# Designing a minibinder for the sulfur carrier protein ThiS

The target was the bacterial sulfur carrier protein ThiS.

Target sequence: MPAILLNGEPHELAPDAAERTITRLLDTLGLKPQQVAVERNREIVPRASYPETTLEDGDQLEIVTFVGGG

Starting binder sequence: MSEEERKKLLRQIRFFGRYSRRFLKLHEGELSEDDLKEVKEFIRAIKKNGVEKVLENYGGEGVKRFFSKYRPYILEFIDSQ

Predicted starting complex, target first:
């Protein structure tokens, strides 16, 4: 099982690449793209890239939620 | 405030500080003089005092108010990267 660091904590992902996108992760977490900023390995991921950005084992992901969405 | 809320606010402040130069480059020409001054003061406070001190000095409500006000600009910035 691939695993990432999500906000400093281990988080397991599906082995299938089609199920490891940022869009799928946000859906699993109950978060909407307009409520967050996502950094992958210390680089901002633009929201248009979320459906096509596949997370890999060892990625460091930070999800920053902004006030108004929880 | 709760520890989880504190962590969320610190992440917001740290994120903004990390990208502040690029944020200003994108938005400095479209922000009003008053808004630009407010943003620059917040950035200066992060750089000078650190994220924890900013949260202490502005308070949780102060930080929430700042990011609520500038959220549309932050989202536009994220999309431009």
């Amino acid at each position: 099982m691939p695993a990432i660091l999500l906000n400093g904590e281990p988080h397991e992902l599906a082995p299938d690449a089609a199920e490891r996108t940022i869009t799928r992760l946000l859906d699993t977490l109950g978060l909407k793209p307009q409520q967050v900023a996502v950094e992958r390995n210390r680089e901002i991921v633009p929201r248009a890239s979320y459906p096509e950005t596949t997370l890999e084992d060892g990625d460091q992901l930070e999800i920053v939620t902004f006030v108004g969405g929880g | 405030m709760s520890e989880e809320e504190r962590k969320k606010l610190l992440r917001q402040i740290r994120f903004f500080g990390r990208y502040s130069r690029r944020f200003l480059k994108l938005h400095e020409g479209e922000l009003s003089e008053d808004d630009l001054k407010e943003v620059k003061e917040f950035i200066r406070a992060i750089k000078k005092n650190g994220v924890e001190k900013v949260l202490e000095n502005y308070g949780g409500e102060g930080v929430k108010r700042f990011f609520s006000k500038y959220r549309p600009y932050i989202l536009e910035f994220i999309d431009s990267q």

Every structure and every effect on binding described here was computed, not measured.

## Trial 1: F77I/D79S

We began with the starting binder as the template, and F77I/D79S in helix 4 brought a large predicted loss. The binder's F77 had rested against target I44, while its D79 formed a salt bridge with target R47. Isoleucine and serine only grazed those partners. A hydrophobic contact and a charge pair faded together, so either could have been responsible.

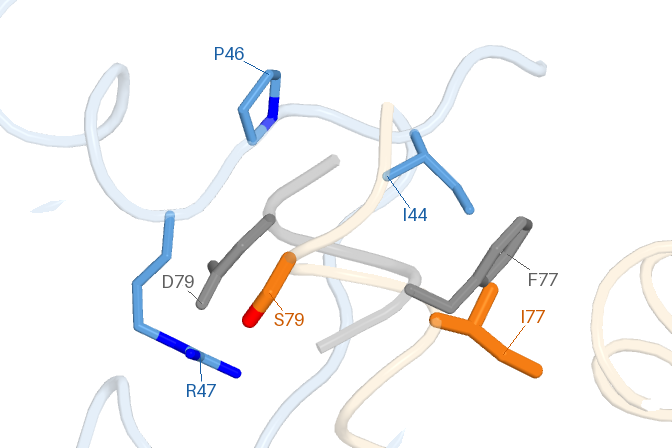
Binder mutations F77I/D79S, with old side chains in gray, new ones in orange, and target I44, P46 and R47 in blue. These views use one predicted model apiece and draw its polar contacts as dashes; the text follows the consensus of the predictions, so the two can differ.

## Trial 2: F15K/L75Q

F15K/L75Q was predicted to be severely damaging. In binder helix 1, F15 had covered target A37, E39, I44, V64 and F66, and in helix 4, L75 had leaned on target Q34 and R47. The mutant could not be placed reliably, leaving no new contacts to inspect. Putting a charged lysine over a mostly hydrophobic patch was a plausible cause, though the glutamine may have contributed.

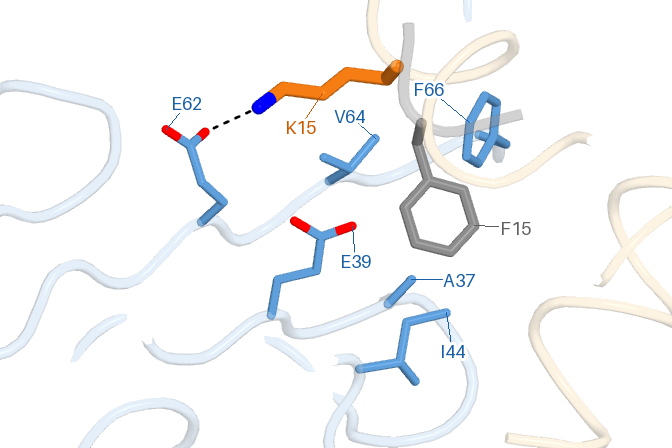
Binder mutation F15K with target A37, E39, I44, E62, V64 and F66.

## Trial 3: F77M/D79L

With F77M/D79L, the modelled interface deteriorated sharply. Methionine found no lasting partner where the ring had met target I44. Leucine still lay against target R47, but could not pair with its charge. Binder L75 and Q81 picked up contacts nearby, apparently too little to compensate.

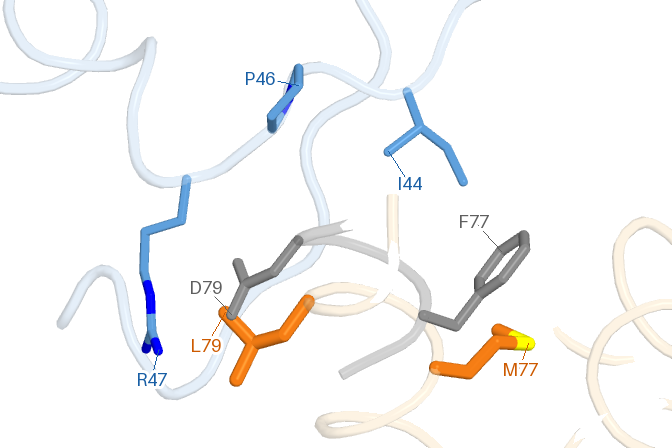
Binder mutations F77M/D79L with target I44, P46 and R47.

## Trial 4: K8A/R18K

Next came K8A/R18K in helix 1, a predicted gain that made this design the template. Locally, little changed: binder position 8 still only brushed target T65, and K18 kept the salt bridge that arginine had made with target E39.

The differences lay elsewhere. Binder R11 gained a salt bridge with target E62, and target F66 now touched binder I78 instead of binder F15. A small resettling of the interface may have helped, but neither mutation could be credited alone.

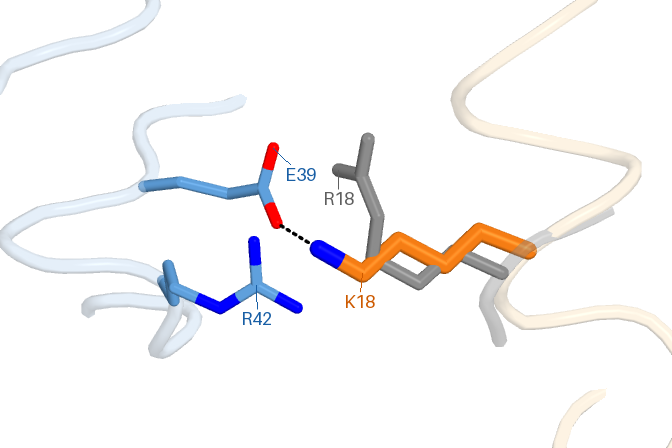
Binder mutation R18K with target E39 and R42.

## Trial 5: I74F/F77I

I74F/F77I produced a large predicted loss. The new ring at binder position 74 kept the contact with target F66, but I77 had no stable hold on target I44. The binder also lost contacts with target Q34, E62 and V67. Every replacement of F77 had now accompanied a steep decline, which suggested that its ring mattered, although it was never changed alone.

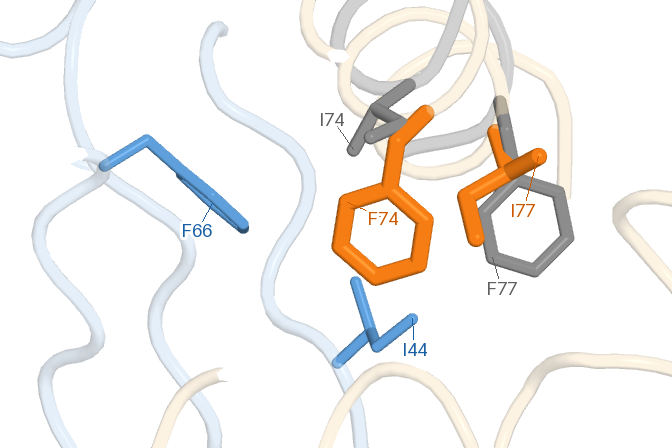
Binder mutations I74F/F77I with target I44 and F66.

## Trial 6: R71V/Y73F

R71V/Y73F was predicted to be tolerated, with no real change, and the template stayed. Binder R71 had only skimmed target Q34 and F66, whereas valine settled against F66. Binder position 73 made no persistent target contact with either ring. The long, charged side chain at 71 therefore seemed dispensable.

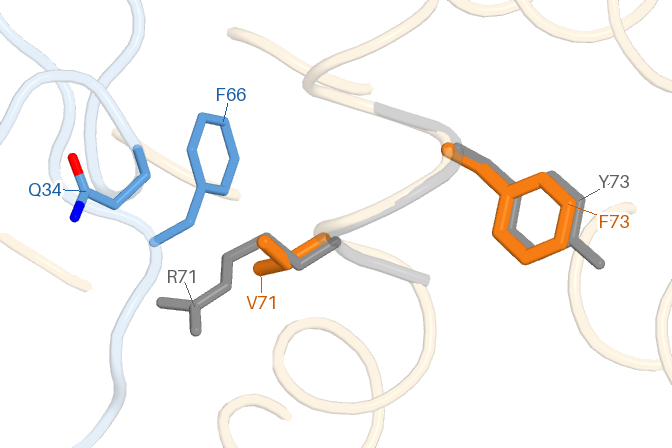
Binder mutations R71V/Y73F with target Q34 and F66.

## Trial 7: Y70F/D79E

Y70F/D79E left the prediction about level and was not kept. Binder position 70 had no regular partner on the target before or after, and E79 preserved the salt bridge with target R47. Glutamate offered the same charge on a longer side chain, a difference that the flexible arginine could presumably absorb.

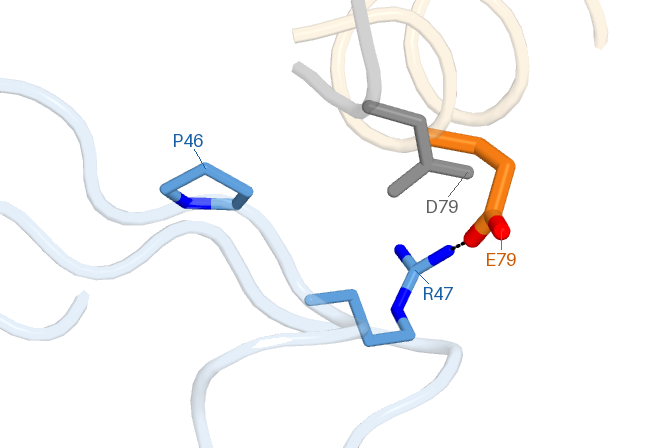
Binder mutation D79E with target P46 and R47.

## Trial 8: Y19L/L75N

The modelled interface deteriorated badly under Y19L/L75N. Binder Y19 had hydrogen-bonded to target E39 and lain against both E39 and I44; leucine, with neither ring nor hydroxyl, kept none of this. Binder N75 made a hydrogen bond to target R47 in place of leucine's packing against Q34 and R47. That bond apparently could not offset what was lost across the two helices.

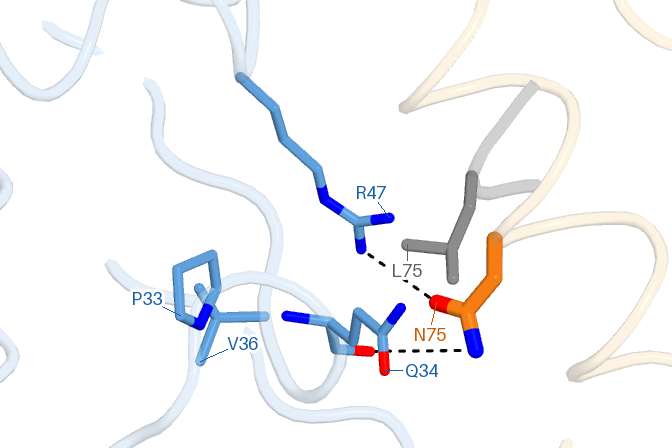
Binder mutation L75N with target P33, Q34, V36 and R47.

## Trial 9: L9A/K64E

L9A/K64E was predicted to be neutral, so the template remained. Binder L9 and K64 had both touched target V67, and neither replacement did so consistently. Here was a contact that could go at little apparent cost, suggesting that this part of the target's tail was peripheral to the interface.

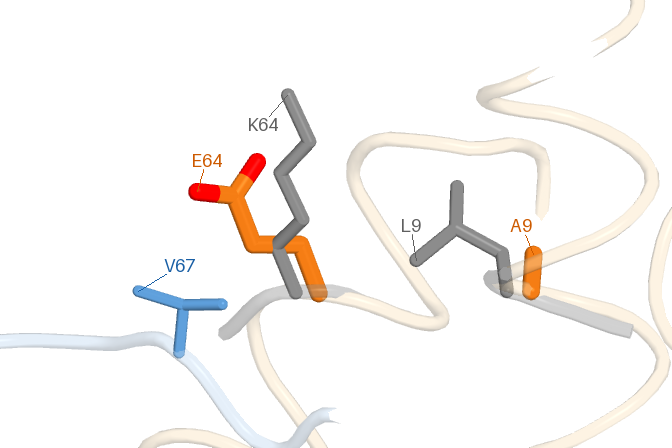
Binder mutations L9A/K64E with target V67.

## Trial 10: R11L/F15M

R11L/F15M gave neither a predicted gain nor a loss and was not carried forward. Binder L11 held on to target V64 but gave up N7 and the salt bridge with E62. Binder M15 retained target E39 and V64, added E62, and let go of A37 and I44. A flexible hydrophobic chain thus seemed able to stand in for the ring. Binder F77 also lost touch with target I44, so that contact alone could not explain the earlier F77 results.

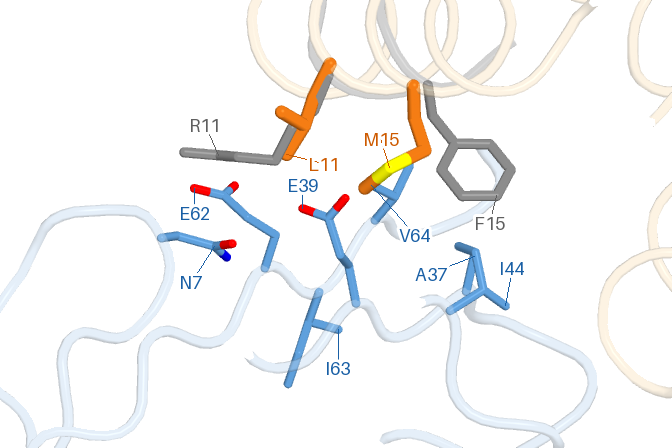
Binder mutations R11L/F15M with target N7, A37, E39, I44, E62 and V64.

## Trial 11: R11I/I78V

R11I/I78V was predicted to be damaging. Binder I11 lay against target N7, E62 and V64, without arginine's salt bridge. At binder position 78, the smaller valine met target I44 instead of A37 and F66. The salt bridge had vanished harmlessly before, so its loss was a weak explanation, and the contacts did not settle which mutation was responsible.

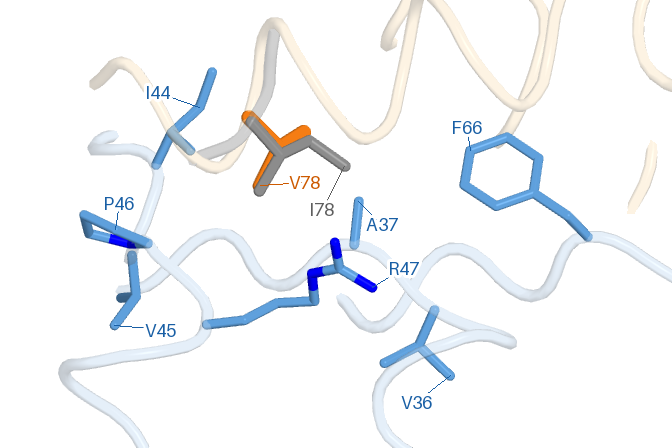
Binder mutation I78V with target A37, I44, F66 and their neighbours.

## Trial 12: F15I/L75I

A large predicted loss followed F15I/L75I. Binder I15 reached target E39 and V64 but no longer A37 or I44, while binder I75 exchanged target Q34 and R47 for Q35. Both positions stayed hydrophobic, which pointed to shape. Isoleucine branches close to the backbone and may have fitted poorly at either site, including position 15, where unbranched methionine had been accommodated.

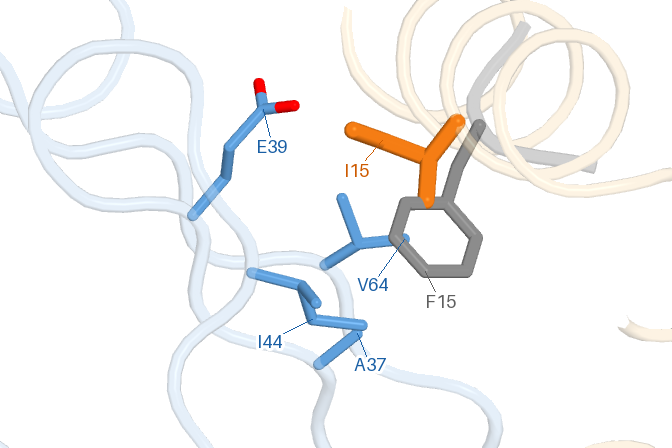
Binder mutation F15I with target A37, E39, I44 and V64.

## Trial 13: R71S/I78V

With R71S/I78V, the modelled interface improved, and this design became the template. Binder S71 sat against target F66, which arginine had only grazed, and binder V78 kept target A37 while releasing F66. Between them, binder L75 moved from target Q34 to Q35 and V36, and binder F15 regained target F66.

Smaller side chains may have let helix 4 seat more snugly. Yet I78V had also been part of the predicted loss in trial 11, so the credit belonged to the pair.

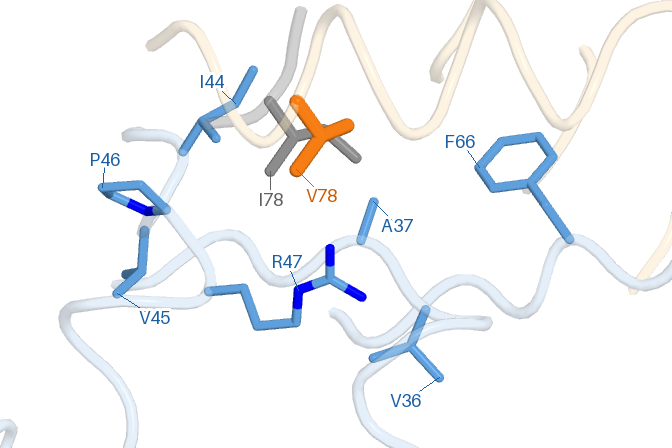
Binder mutation I78V with target V36, A37, I44, R47 and F66.

## Trial 14: F42M/D79E

F42M/D79E was predicted to be tolerated but brought no advantage, and the template stood. Binder position 42, in helix 2, did not engage the target with either side chain. Binder E79 again maintained the salt bridge with target R47, supporting the idea that either acidic residue could serve there.

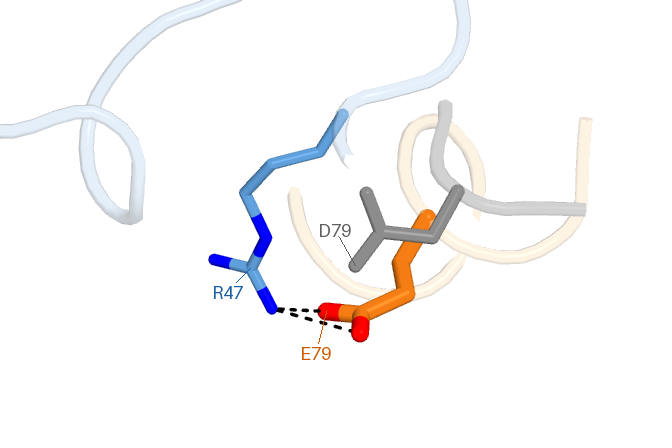
Binder mutation D79E with target R47.

## Trial 15: S68D/L75E

S68D/L75E resulted in a predicted loss. Binder D68 rested on target G68, where serine had only brushed the tail. Binder E75 made a backbone hydrogen bond with target R47 but gave up leucine's packing against Q35, V36 and F66. Binder S71 and F77 lost their contacts too. A carboxylate was probably a poor match for this partly hydrophobic surface, even with an arginine nearby.

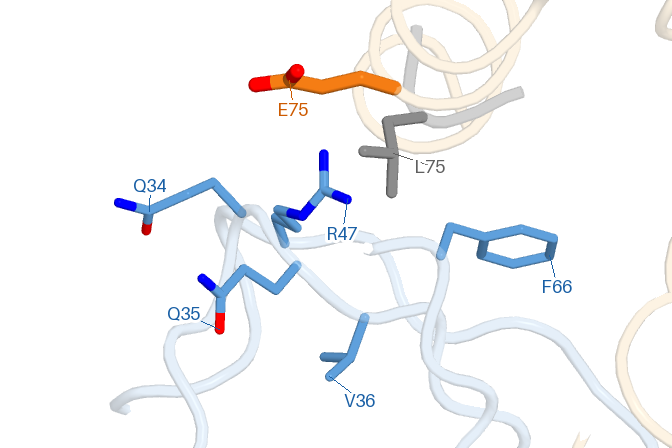
Binder mutation L75E with target Q34, Q35, V36, R47 and F66.

## Trial 16: F42M/E61K

The prediction hardly moved with F42M/E61K, and neither mutation was kept. Neither binder position held a target contact before or after, though binder L75 slipped off target V36. Even a charge reversal seemed to matter little at a position with no partner across the interface.

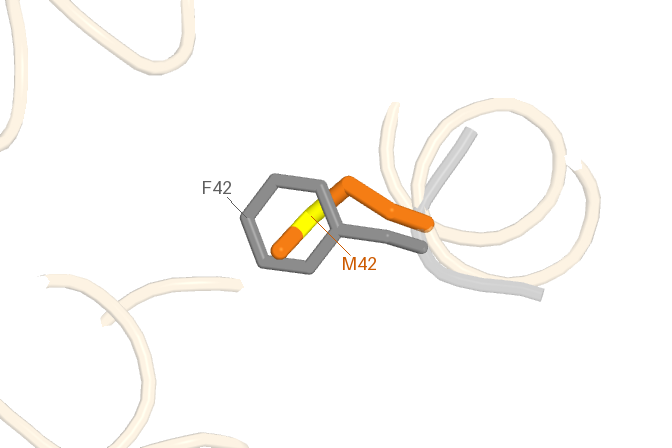
Binder mutation F42M, with no target residue near enough to be drawn.

## Trial 17: F67M/V78I

Under F67M/V78I, the modelled interface deteriorated. Both binder positions kept their partners, target F66 for 67 and target A37 for 78. However, binder S71 lost target F66, and binder L75 shifted from target Q35 and V36 to R47. This undid much of the rearrangement seen in trial 13, hinting that one or both mutations altered how the helix sat.

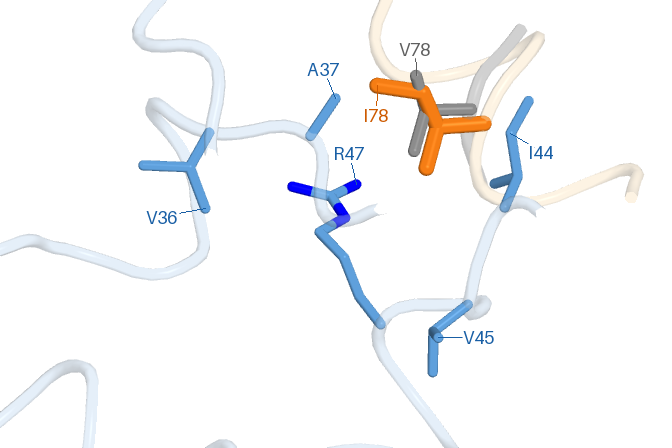
Binder mutation V78I with target V36, A37, I44 and R47.

## Trial 18: R11A/L75G

R11A/L75G was predicted to be damaging. Binder R11 had lain against target N7 and V64, but alanine scarcely reached V64. Glycine at binder position 75 left target Q35, V36 and F66 for a faint touch on R47, and binder S71 lost target F66. Reduced packing was the likely cause, and glycine may also have loosened the helix.

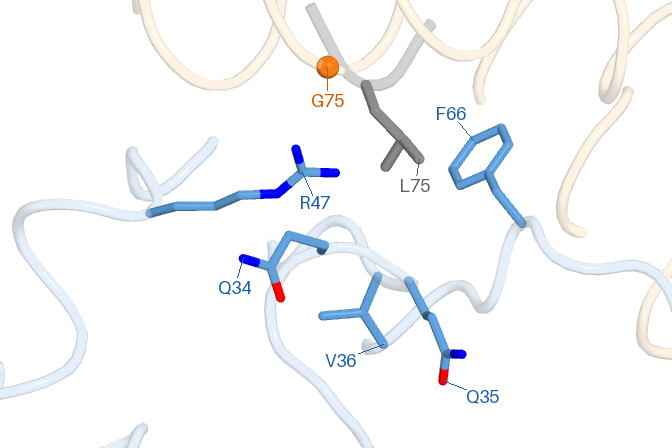
Binder mutation L75G with target Q34, Q35, V36, R47 and F66.

## The final design and what ThiS wants from a binder

The best design overall came from trial 13. It carried K8A/R18K/R71S/I78V, a predicted gain over the start, and its interface was modelled with confidence.

Final binder sequence: MSEEERKALLRQIRFFGKYSRRFLKLHEGELSEDDLKEVKEFIRAIKKNGVEKVLENYGGEGVKRFFSKYSPYILEFVDSQ

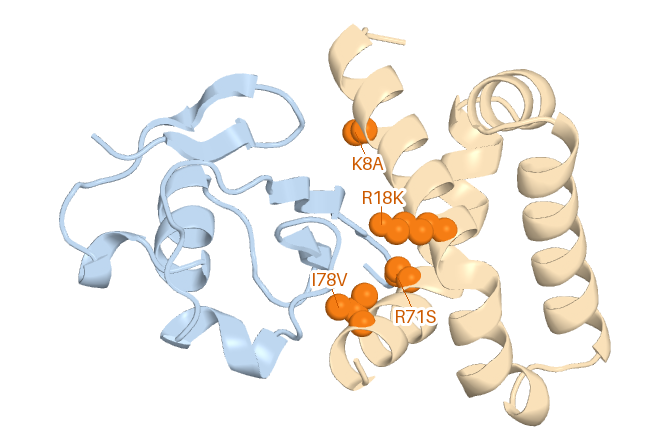
The whole final complex, with the target in pale blue, the binder in pale orange, and side chains that differ from the start as orange spheres.

Because mutations always came in pairs, preferences at single positions remained inferences. On binder helix 1, the predictions favored phenylalanine at 15, or possibly methionine, over the target patch formed by A37, I44, V64 and F66. Beside it, binder K18 and Y19 offered target E39 a positive charge and a hydrogen bond. Binder Q12, never mutated, hydrogen-bonded to the backbone of target T65.

On binder helix 4, they favored leucine at 75 against target Q35, V36 and F66, phenylalanine at 77 beside target I44, and either acidic residue at 79 facing target R47. They also favored a pair of smaller binder residues, S71 against target F66 and V78 against target A37. Binder F67 and I74 completed the hydrophobic surround of target F66.

The predictions argued against designs with lysine or isoleucine at binder position 15, or without the tyrosine at 19, the ring at 77 or the negative charge at 79. Most consistently, they argued against replacing binder L75: whether the substitute was polar, charged, differently branched or glycine, every such design was a predicted loss.